Walking through a nanobody interface on a DUF4123 domain-containing protein

The target is a DUF4123 domain-containing protein from Vibrio scophthalmi, and the sequence shown may be one domain of it. The binder is a nanobody, a single antibody domain that usually recognizes its target through three variable loops, CDR1 to CDR3, held on a conserved framework. Residues in both chains are numbered sequentially from the first one shown, so the nanobody numbers do not follow an antibody numbering scheme.

Target sequence: MKNDPAYLLVLDALRVPEAKQICGQESIEYSLLYSNTDWAAQLANSPICIKLSLHDAVHLKWVTEKVWASSGVIFEYENQVERERALGILPRNITIMGEDDRMLFLRFYSPKTLIDLAEHAEQDPIDYLLGHATTIHISPLYWDSCGFERINKTASNRFVEQCLFPTSLIEALMQ

Starting nanobody: DVQLVESGGGLVQPGGSLRLSCAASESITDSDVMAWYRQGPGEQRELVAVILGGDIIHYADSVKGRFTISRDNAKNMVYLLMSNLRPEDTAVYYCNRIYRGPWGQGTQVTVSS

The predicted pose of the binder on its target:
């Protein structure tokens, strides 16, 4: 159980406003991505980070319903310890810094963003955004239509503490 | 990666039944999410049924009441029992372990009189 993979569903709760209510009704633990960050004034608009069991009702919705599927991605961790460690650093993904000093607000919980990363990013940006995660998954609903399932960490146990994103990648992500 | 091999397809008349089997190369546990998909001629692959650990099951509307997904973890098997088959059920059926492994070759089901 402690050595099983652990999951976070990072979900745009504005697009699926019922998500928080379902979590409350099902006793599913979640936190607000913007809590204790520079974006705390926008807490009402915050994405949520759901500590996901694959048995949860919200997991079923994310696998089977289009709006849920397009509104979030699942971060996979080696175990619960790594997931807890990751919650402390995940907010760094909200804004990324380019080599050209541009700061980009990144919807890293969007499937489109992951597809763009898979097409354009090199090792450091990928591993920076994964943090402690081994993998980020998009919903199975989009695997066939997108030709894309997941981004894996580029090397086992790699952790990138700081990353300046190449200009070409920033431009791809801004489109 | 877990390899999955589908079998049990064939030609069947409308109203008939088939049981599809999916053999996994590694142990399947209740923590695994297993699904059946199908792909008809010229169509995208669509979800047919999914079983999450703890007996949480979802069916596509088009098959609800006619198909039953199940698993036997002791045998590393996942099943799709298909009843009251219709011509529109004709497709290649794929088993998938969500988050793990590639797609298999699938098994053809043809429903025709």
């Amino acid at each position: 159980m402690k050595n099983d993979p652990a999951y976070l569903l990072v979900l745009d709760a504005l697009r699926v406003p019922e998500a928080k209510q379902i979590c409350g009704q099902e006793s599913i633990e979640y936190s607000l991505l913007y809590s204790n960050t520079d974006w705390a004034a926008q807490l009402a608009n915050s994405p949520i980070c759901i500590k996901l069991s694959l048995h949860d009702a919200v997991h079923l919705k994310w696998v089977t319903e289009k709006v849920w599927a397009s509104s979030g991605v699942i971060f996979e961790y080696e175990n619960q310890v790594e997931r807890e460690r990751a919650l402390g650093i995940l907010p760094r993904n909200i804004t990324i810094m380019g080599e050209d000093d541009r700061m980009l607000f990144l919807r890293f919980y969007s499937p489109k963003t992951l597809i763009d990363l898979a097409e354009h990013a090199e090792q450091d940006p990928i591993d920076y955004l994964l943090g402690h995660a081994t993998t980020i998954h998009i919903s199975p609903l989009y695997w066939d239509s997108c030709g894309f399932e997941r981004i894996n960490k580029t090397a086992s146990n790699r952790f990138v503490e700081q990353c300046l994103f190449p200009t070409s990648l920033i431009e791809a992500l801004m489109q | 990666d877990v390899q999955l091999v589908e079998s049990g397809g064939g030609l069947v008349q409308p109203g008939g039944s088939l049981r599809l089997s999916c053999a996994a190369s590694e142990s399947i546990t209740d923590s695994d999410v297993m699904a059946w998909y199908r792909q008809g001629p010229g169509e995208q692959r669509e979800l047919v049924a999914v079983i999450l650990g703890g007996d949480i099951i979802h069916y596509a509307d088009s098959v609800k009441g006619r198909f039953t997904i199940s698993r036997d973890n002791a045998k590393n098997m996942v099943y799709l029992l298909m009843s009251n088959l219709r011509p529109e059920d004709t497709a290649v059926y794929y088993c998938n372990r969500i988050y793990r492994g590639p797609w298999g070759q699938g098994t053809q089901v043809t429903v025709s009189s």

Nothing here is measured: the structures come from a model, and the binding effects are predictions made by scoring the interfaces it generates.

In the starting model, CDR3 makes the most varied contacts. The binder's Ile98 rests against the target's Pro140 and Trp143, while Tyr99 sits among Leu54, His59, Trp62 and His137 and hydrogen-bonds to His59. Arg100 forms a salt bridge with the target's Glu76. In CDR2, Leu52 and His58 lie along the helix that carries His59, Leu60 and Thr64, and the backbone of Gly53 hydrogen-bonds to His55. Val33 in CDR1 touches Leu54. From the framework, Gln44 and Arg45 reach Ser145 and Asp144, and Trp103 meets Trp143 and Glu149. This design is the first parent, the design against which a mutant is compared.

The first mutant carries isoleucine 98 to lysine, in CDR3. Its computed binding goes down by a large margin, and the parent stays. Ile98 lies against the target's Pro140 and Trp143; with Lys98 the model finds no placement it can trust, so there are no new contacts to read. A likely reason is that a charged side chain suits this nonpolar surface poorly.

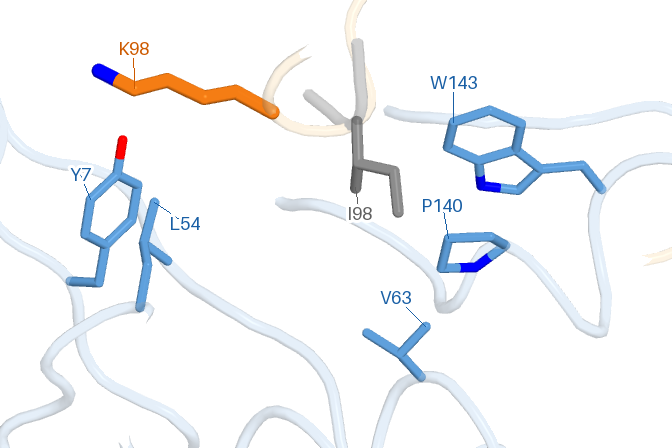
Isoleucine 98 to lysine, with the old side chain in gray, the new one in orange and target residues including Pro140 and Trp143 in blue. Each close-up shows one of several predicted models, with close polar atoms joined by dashes; the text counts only contacts that most of the models share.

Next comes arginine 100 to serine, also in CDR3. Predicted binding is weaker, so the parent is unchanged. Arg100 pairs its positive charge with the target's negative Glu76. Serine is short and uncharged and cannot make that salt bridge, which probably accounts for the drop, although this mutant too lacks a reliable modelled pose.

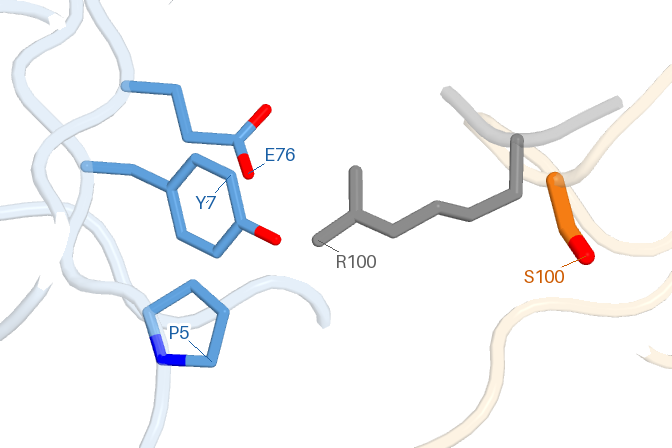
Arginine 100 to serine, shown near the target's Pro5, Tyr7 and Glu76.

In another mutant, glycine 101 becomes aspartate, near the end of CDR3. Computed binding hardly moves, and the parent is kept. Gly101 only grazes the target's Glu149, and Asp101 makes no lasting contact at all. With so little touching the target before or after, a small effect is unsurprising.

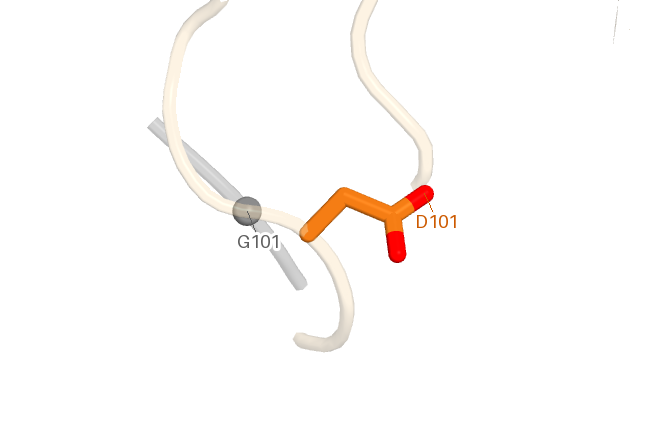
Glycine 101 to aspartate, at a position with no target residue close enough to be drawn.

The next mutation is asparagine 96 to arginine, at the start of CDR3. Predicted binding is stronger, and this mutant becomes the parent. Asn96 makes only a marginal contact with the target's Trp143, whereas Arg96 lies against that ring and forms a salt bridge with Glu149. The new charge pair is a plausible source of the gain, even though the target's Arg150, also positive, is close by. The binder's Gln44 also picks up a contact with Asp144.

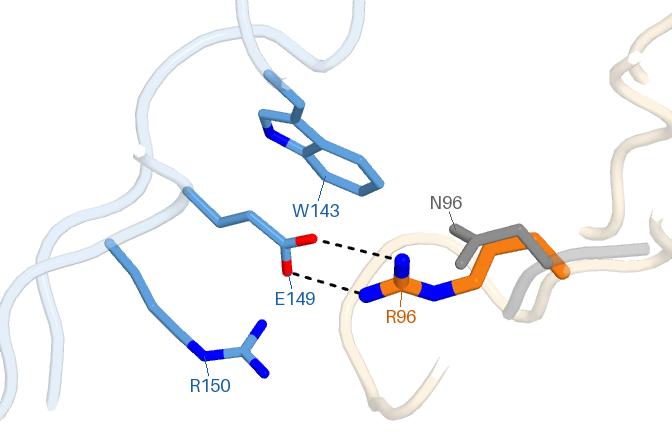
Asparagine 96 to arginine, beside the target's Trp143, Glu149 and Arg150.

On this new parent, glycine 53 to arginine changes the tip of CDR2. Computed binding goes down, and the mutant is set aside. The parent's Gly53 offers a backbone hydrogen bond to the target's His55; Arg53 lies against His55 instead, and the hydrogen bond is gone. The bulk of the new side chain may be a poor fit here, but the contacts alone do not prove it.

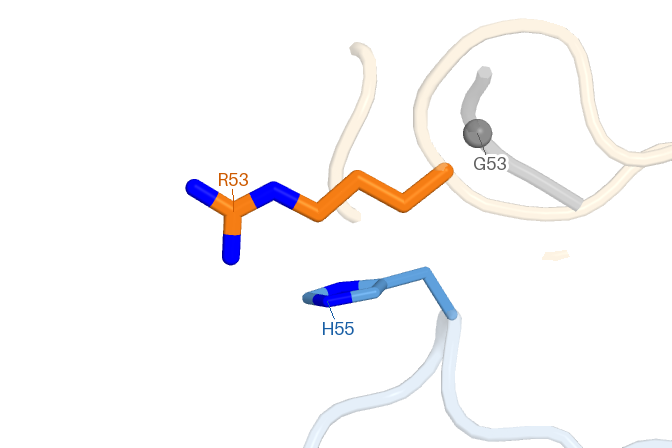
Glycine 53 to arginine, next to the target's His55.

Tyrosine 99 to aspartate alters the middle of CDR3. The outcome is a large fall in predicted binding, and the parent remains. Tyr99 touches the target's Leu54, His59, Trp62 and His137 and hydrogen-bonds to His59. For Asp99 no dependable pose emerges. Aspartate has no aromatic ring to cover that group of residues, which is the simplest explanation.

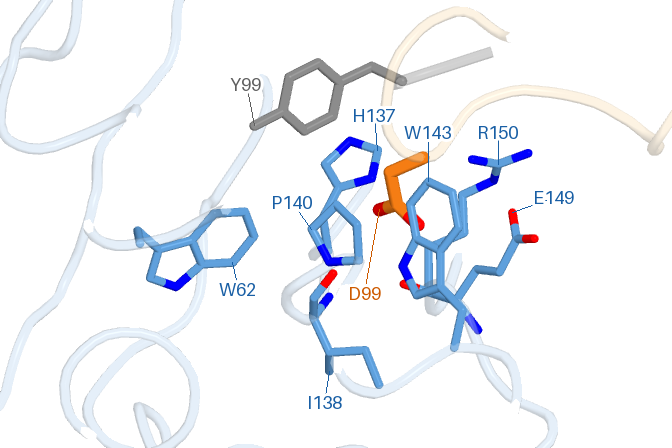
Tyrosine 99 to aspartate, with the mutant laid onto the earlier design's pose, near target residues including Trp62, His137 and Trp143.

With arginine 96 to tyrosine, the position that gained a charge loses it again. Computed binding goes down and the parent holds its place. Tyr96 still rests against the target's Trp143 and hydrogen-bonds to Glu149, so what disappears at this position is the salt bridge. That loss may explain the result, but it is not the only change: the binder's Gln44 no longer touches Ser145, and Ile98 no longer touches Trp143.

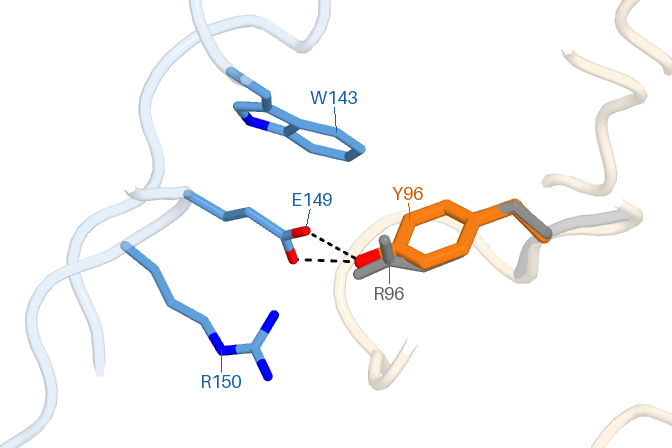
Arginine 96 to tyrosine, beside the target's Trp143, Glu149 and Arg150.

Glycine 53 to tyrosine returns to the tip of CDR2. Predicted binding is weaker, and the parent carries on. As with arginine at this position, the new side chain lies against the target's His55 while the backbone hydrogen bond to that residue is lost. Tyrosine is uncharged, so charge is not needed to explain the drop; size is a more likely common factor.

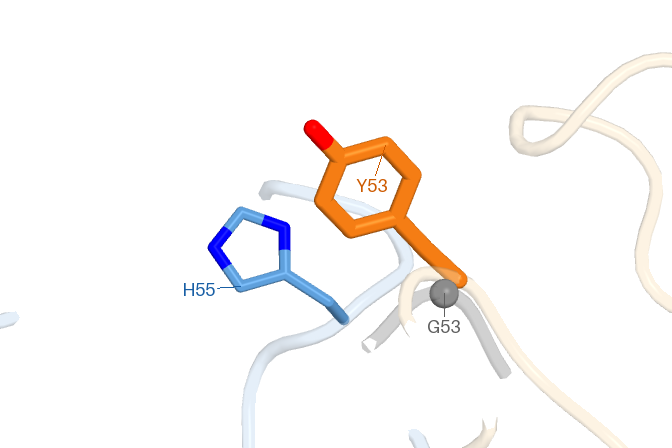
Glycine 53 to tyrosine, next to the target's His55.

Isoleucine 98 to leucine keeps the side chain nonpolar and merely moves its branch point. Computed binding goes up by a large margin, and this mutant is the new parent. Leu98 keeps the contacts with the target's Pro140 and Trp143 and adds Val63. Around it, the binder's Tyr99 now reaches Trp143 and Arg100 gains a hydrogen bond to Tyr7. Leucine's shape probably fills this nonpolar site better, though the neighbors' new contacts may share in the effect.

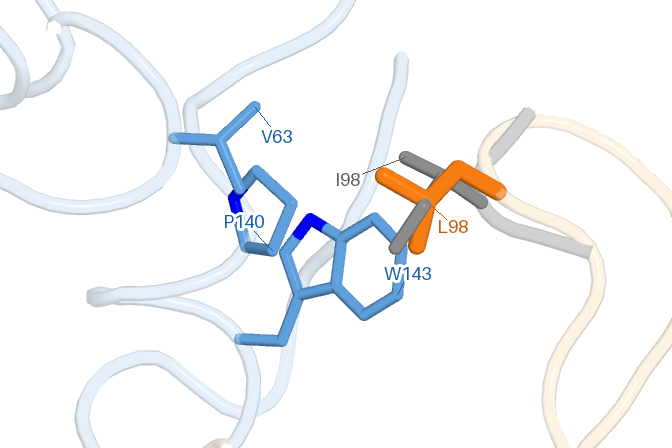
Isoleucine 98 to leucine, near the target's Val63, Pro140 and Trp143.

On this parent, arginine 96 to valine replaces a long charged side chain with a short nonpolar one. Predicted binding is far weaker, so the mutant goes no further. Arg96 lies against the target's Trp143 and pairs with Glu149; Val96 keeps no stable contact with the target, and the binder's Tyr99 loses its touch on Trp143. Valine has neither the charge nor the reach to replace arginine, a reasonable explanation for the fall.

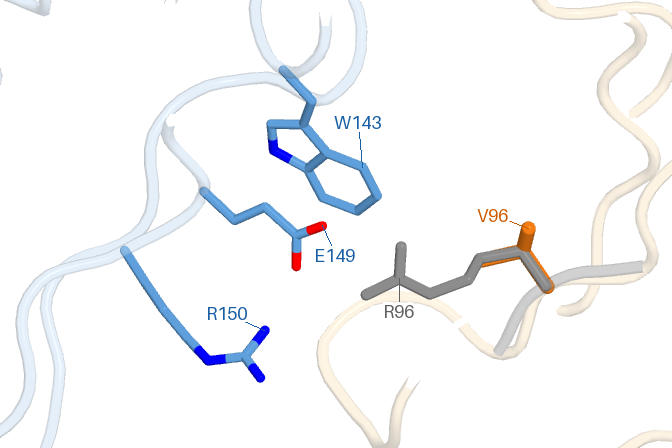
Arginine 96 to valine, beside the target's Trp143, Glu149 and Arg150.

Tyrosine 99 to asparagine tries a polar, uncharged side chain in the middle of CDR3. Computed binding goes down sharply, and the parent stays. Tyr99 by now touches the target's Leu54, His59, Trp62, His137 and Trp143, besides its hydrogen bond to His59. The model gives no trustworthy pose for Asn99. As this side chain is neutral, the missing aromatic ring looks more important than any added charge.

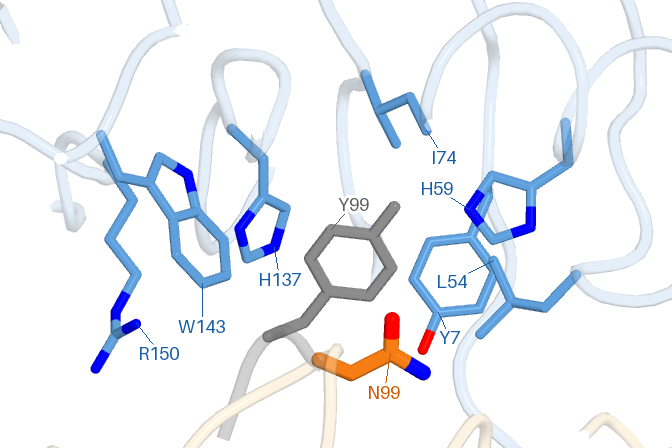
Tyrosine 99 to asparagine, with the mutant laid onto the earlier design's pose, near target residues including Leu54, His59 and Trp143.

A further mutant has tyrosine 99 to glutamate. Again predicted binding is much weaker, and the parent is untouched. Glutamate is longer than aspartate or asparagine, yet its placement is just as uncertain. Extra length evidently does not stand in for the ring, which fits the same inference.

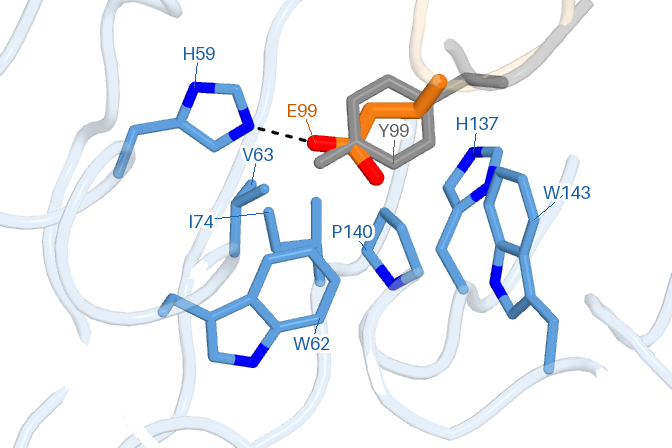
Tyrosine 99 to glutamate, near target residues including His59, Trp62, His137 and Trp143.

Glycine 101 to aspartate is now made again, this time beside Leu98 and Arg96. The effect on computed binding is negligible, and the parent is retained. Gly101 only skims the target's Arg150, and Asp101 has no settled contact. Nearby, the binder's Tyr99 gains the target's Pro140 while Leu98 loses it, a trade that may roughly cancel.

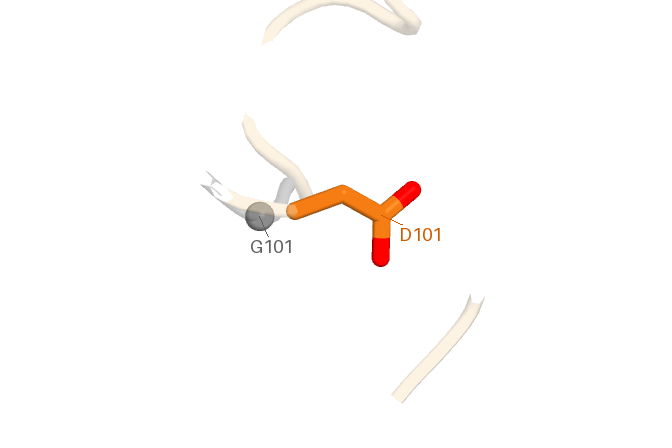
Glycine 101 to aspartate in the later parent, with no target residue close enough to be drawn.

Glycine 53 to proline puts a compact, rigid residue at the tip of CDR2. Predicted binding is stronger, and the mutant becomes the parent. The backbone hydrogen bond to the target's His55 goes, but Pro53 rests against Leu54 and the binder's Ile56 now meets His55. Other contacts are lost: Asp30's backbone hydrogen bond to His55, and Tyr99's contacts with Leu54 and Trp143. Proline's small nonpolar surface may suit Leu54, but the contact list does not fully explain a net gain.

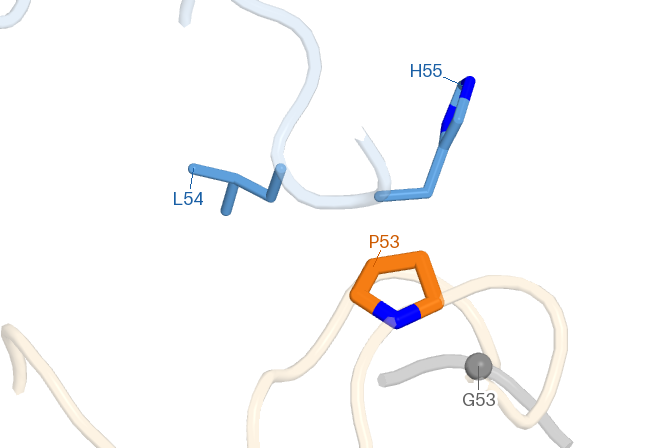
Glycine 53 to proline, near the target's Leu54 and His55.

Isoleucine 56 to leucine follows, also in CDR2. Computed binding goes down and the parent stands. Ile56 touches the target's His55, while Leu56 turns to Leu60 instead. Both side chains are nonpolar and similar in size, so shape is the likelier difference.

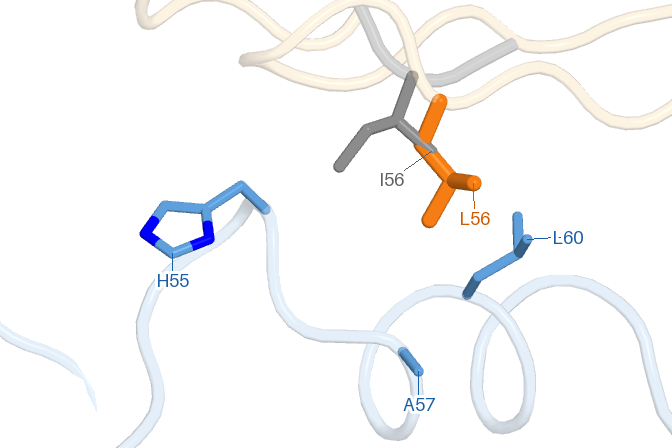
Isoleucine 56 to leucine, near the target's His55, Ala57 and Leu60.

At the same position, isoleucine 56 to phenylalanine brings in an aromatic ring. Predicted binding is weaker, and the parent is kept. Phe56 still touches the target's His55, so keeping that contact is not enough. The larger ring may fit less well, but the contacts do not show why.

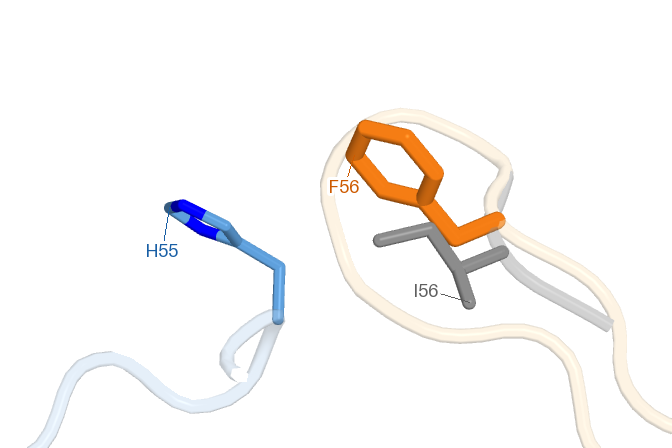
Isoleucine 56 to phenylalanine, next to the target's His55.

Valine 33 to isoleucine enlarges a nonpolar side chain in CDR1. Computed binding goes down, leaving the parent in place. Both residues touch the target's Leu54, so the contacts offer no explanation; the extra bulk may be unwelcome.

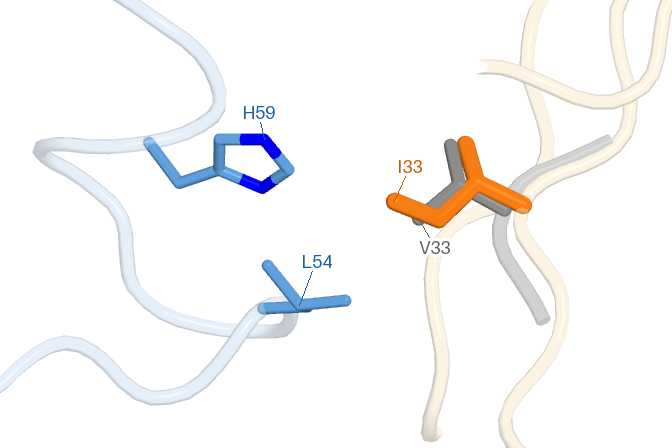
Valine 33 to isoleucine, near the target's Leu54 and His59.

The best design is therefore the parent carrying Arg96, Leu98 and Pro53, and its predicted binding is far stronger than that of the starting nanobody.

Final nanobody: DVQLVESGGGLVQPGGSLRLSCAASESITDSDVMAWYRQGPGEQRELVAVILPGDIIHYADSVKGRFTISRDNAKNMVYLLMSNLRPEDTAVYYCRRLYRGPWGQGTQVTVSS

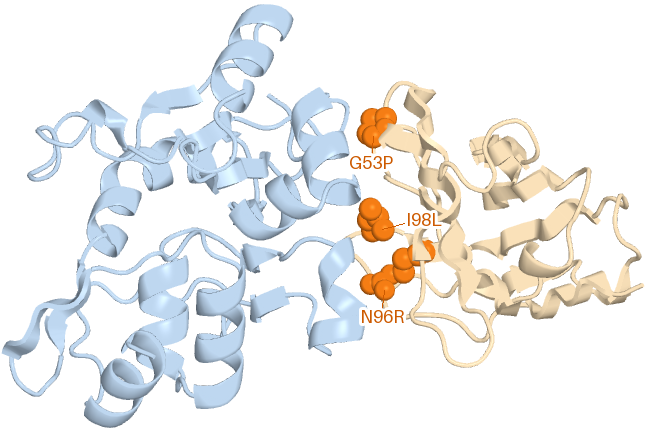
The whole final complex, with the target in pale blue, the binder in pale orange and the side chains that differ from the start as orange spheres.

What does this target want from a binder? The predictions favor a CDR3 that combines nonpolar, aromatic and positively charged side chains. Position 98 needs a nonpolar residue against the target's Trp143, with leucine preferred to isoleucine and lysine to be avoided. Position 99 calls for tyrosine: aspartate, asparagine and glutamate all fare far worse. Position 96 favors arginine, which can pair with Glu149; asparagine, tyrosine and valine all score lower. Arginine at 100 suits Glu76, though serine is the only alternative tried.

CDR2 and CDR1 look sensitive to shape. At position 53 proline is favored over glycine, and bulky arginine or tyrosine is best avoided, though the reason remains uncertain. Isoleucine at 56 and valine at 33 are preferred to the close relatives tested. Position 101 tolerates aspartate but gains nothing from it.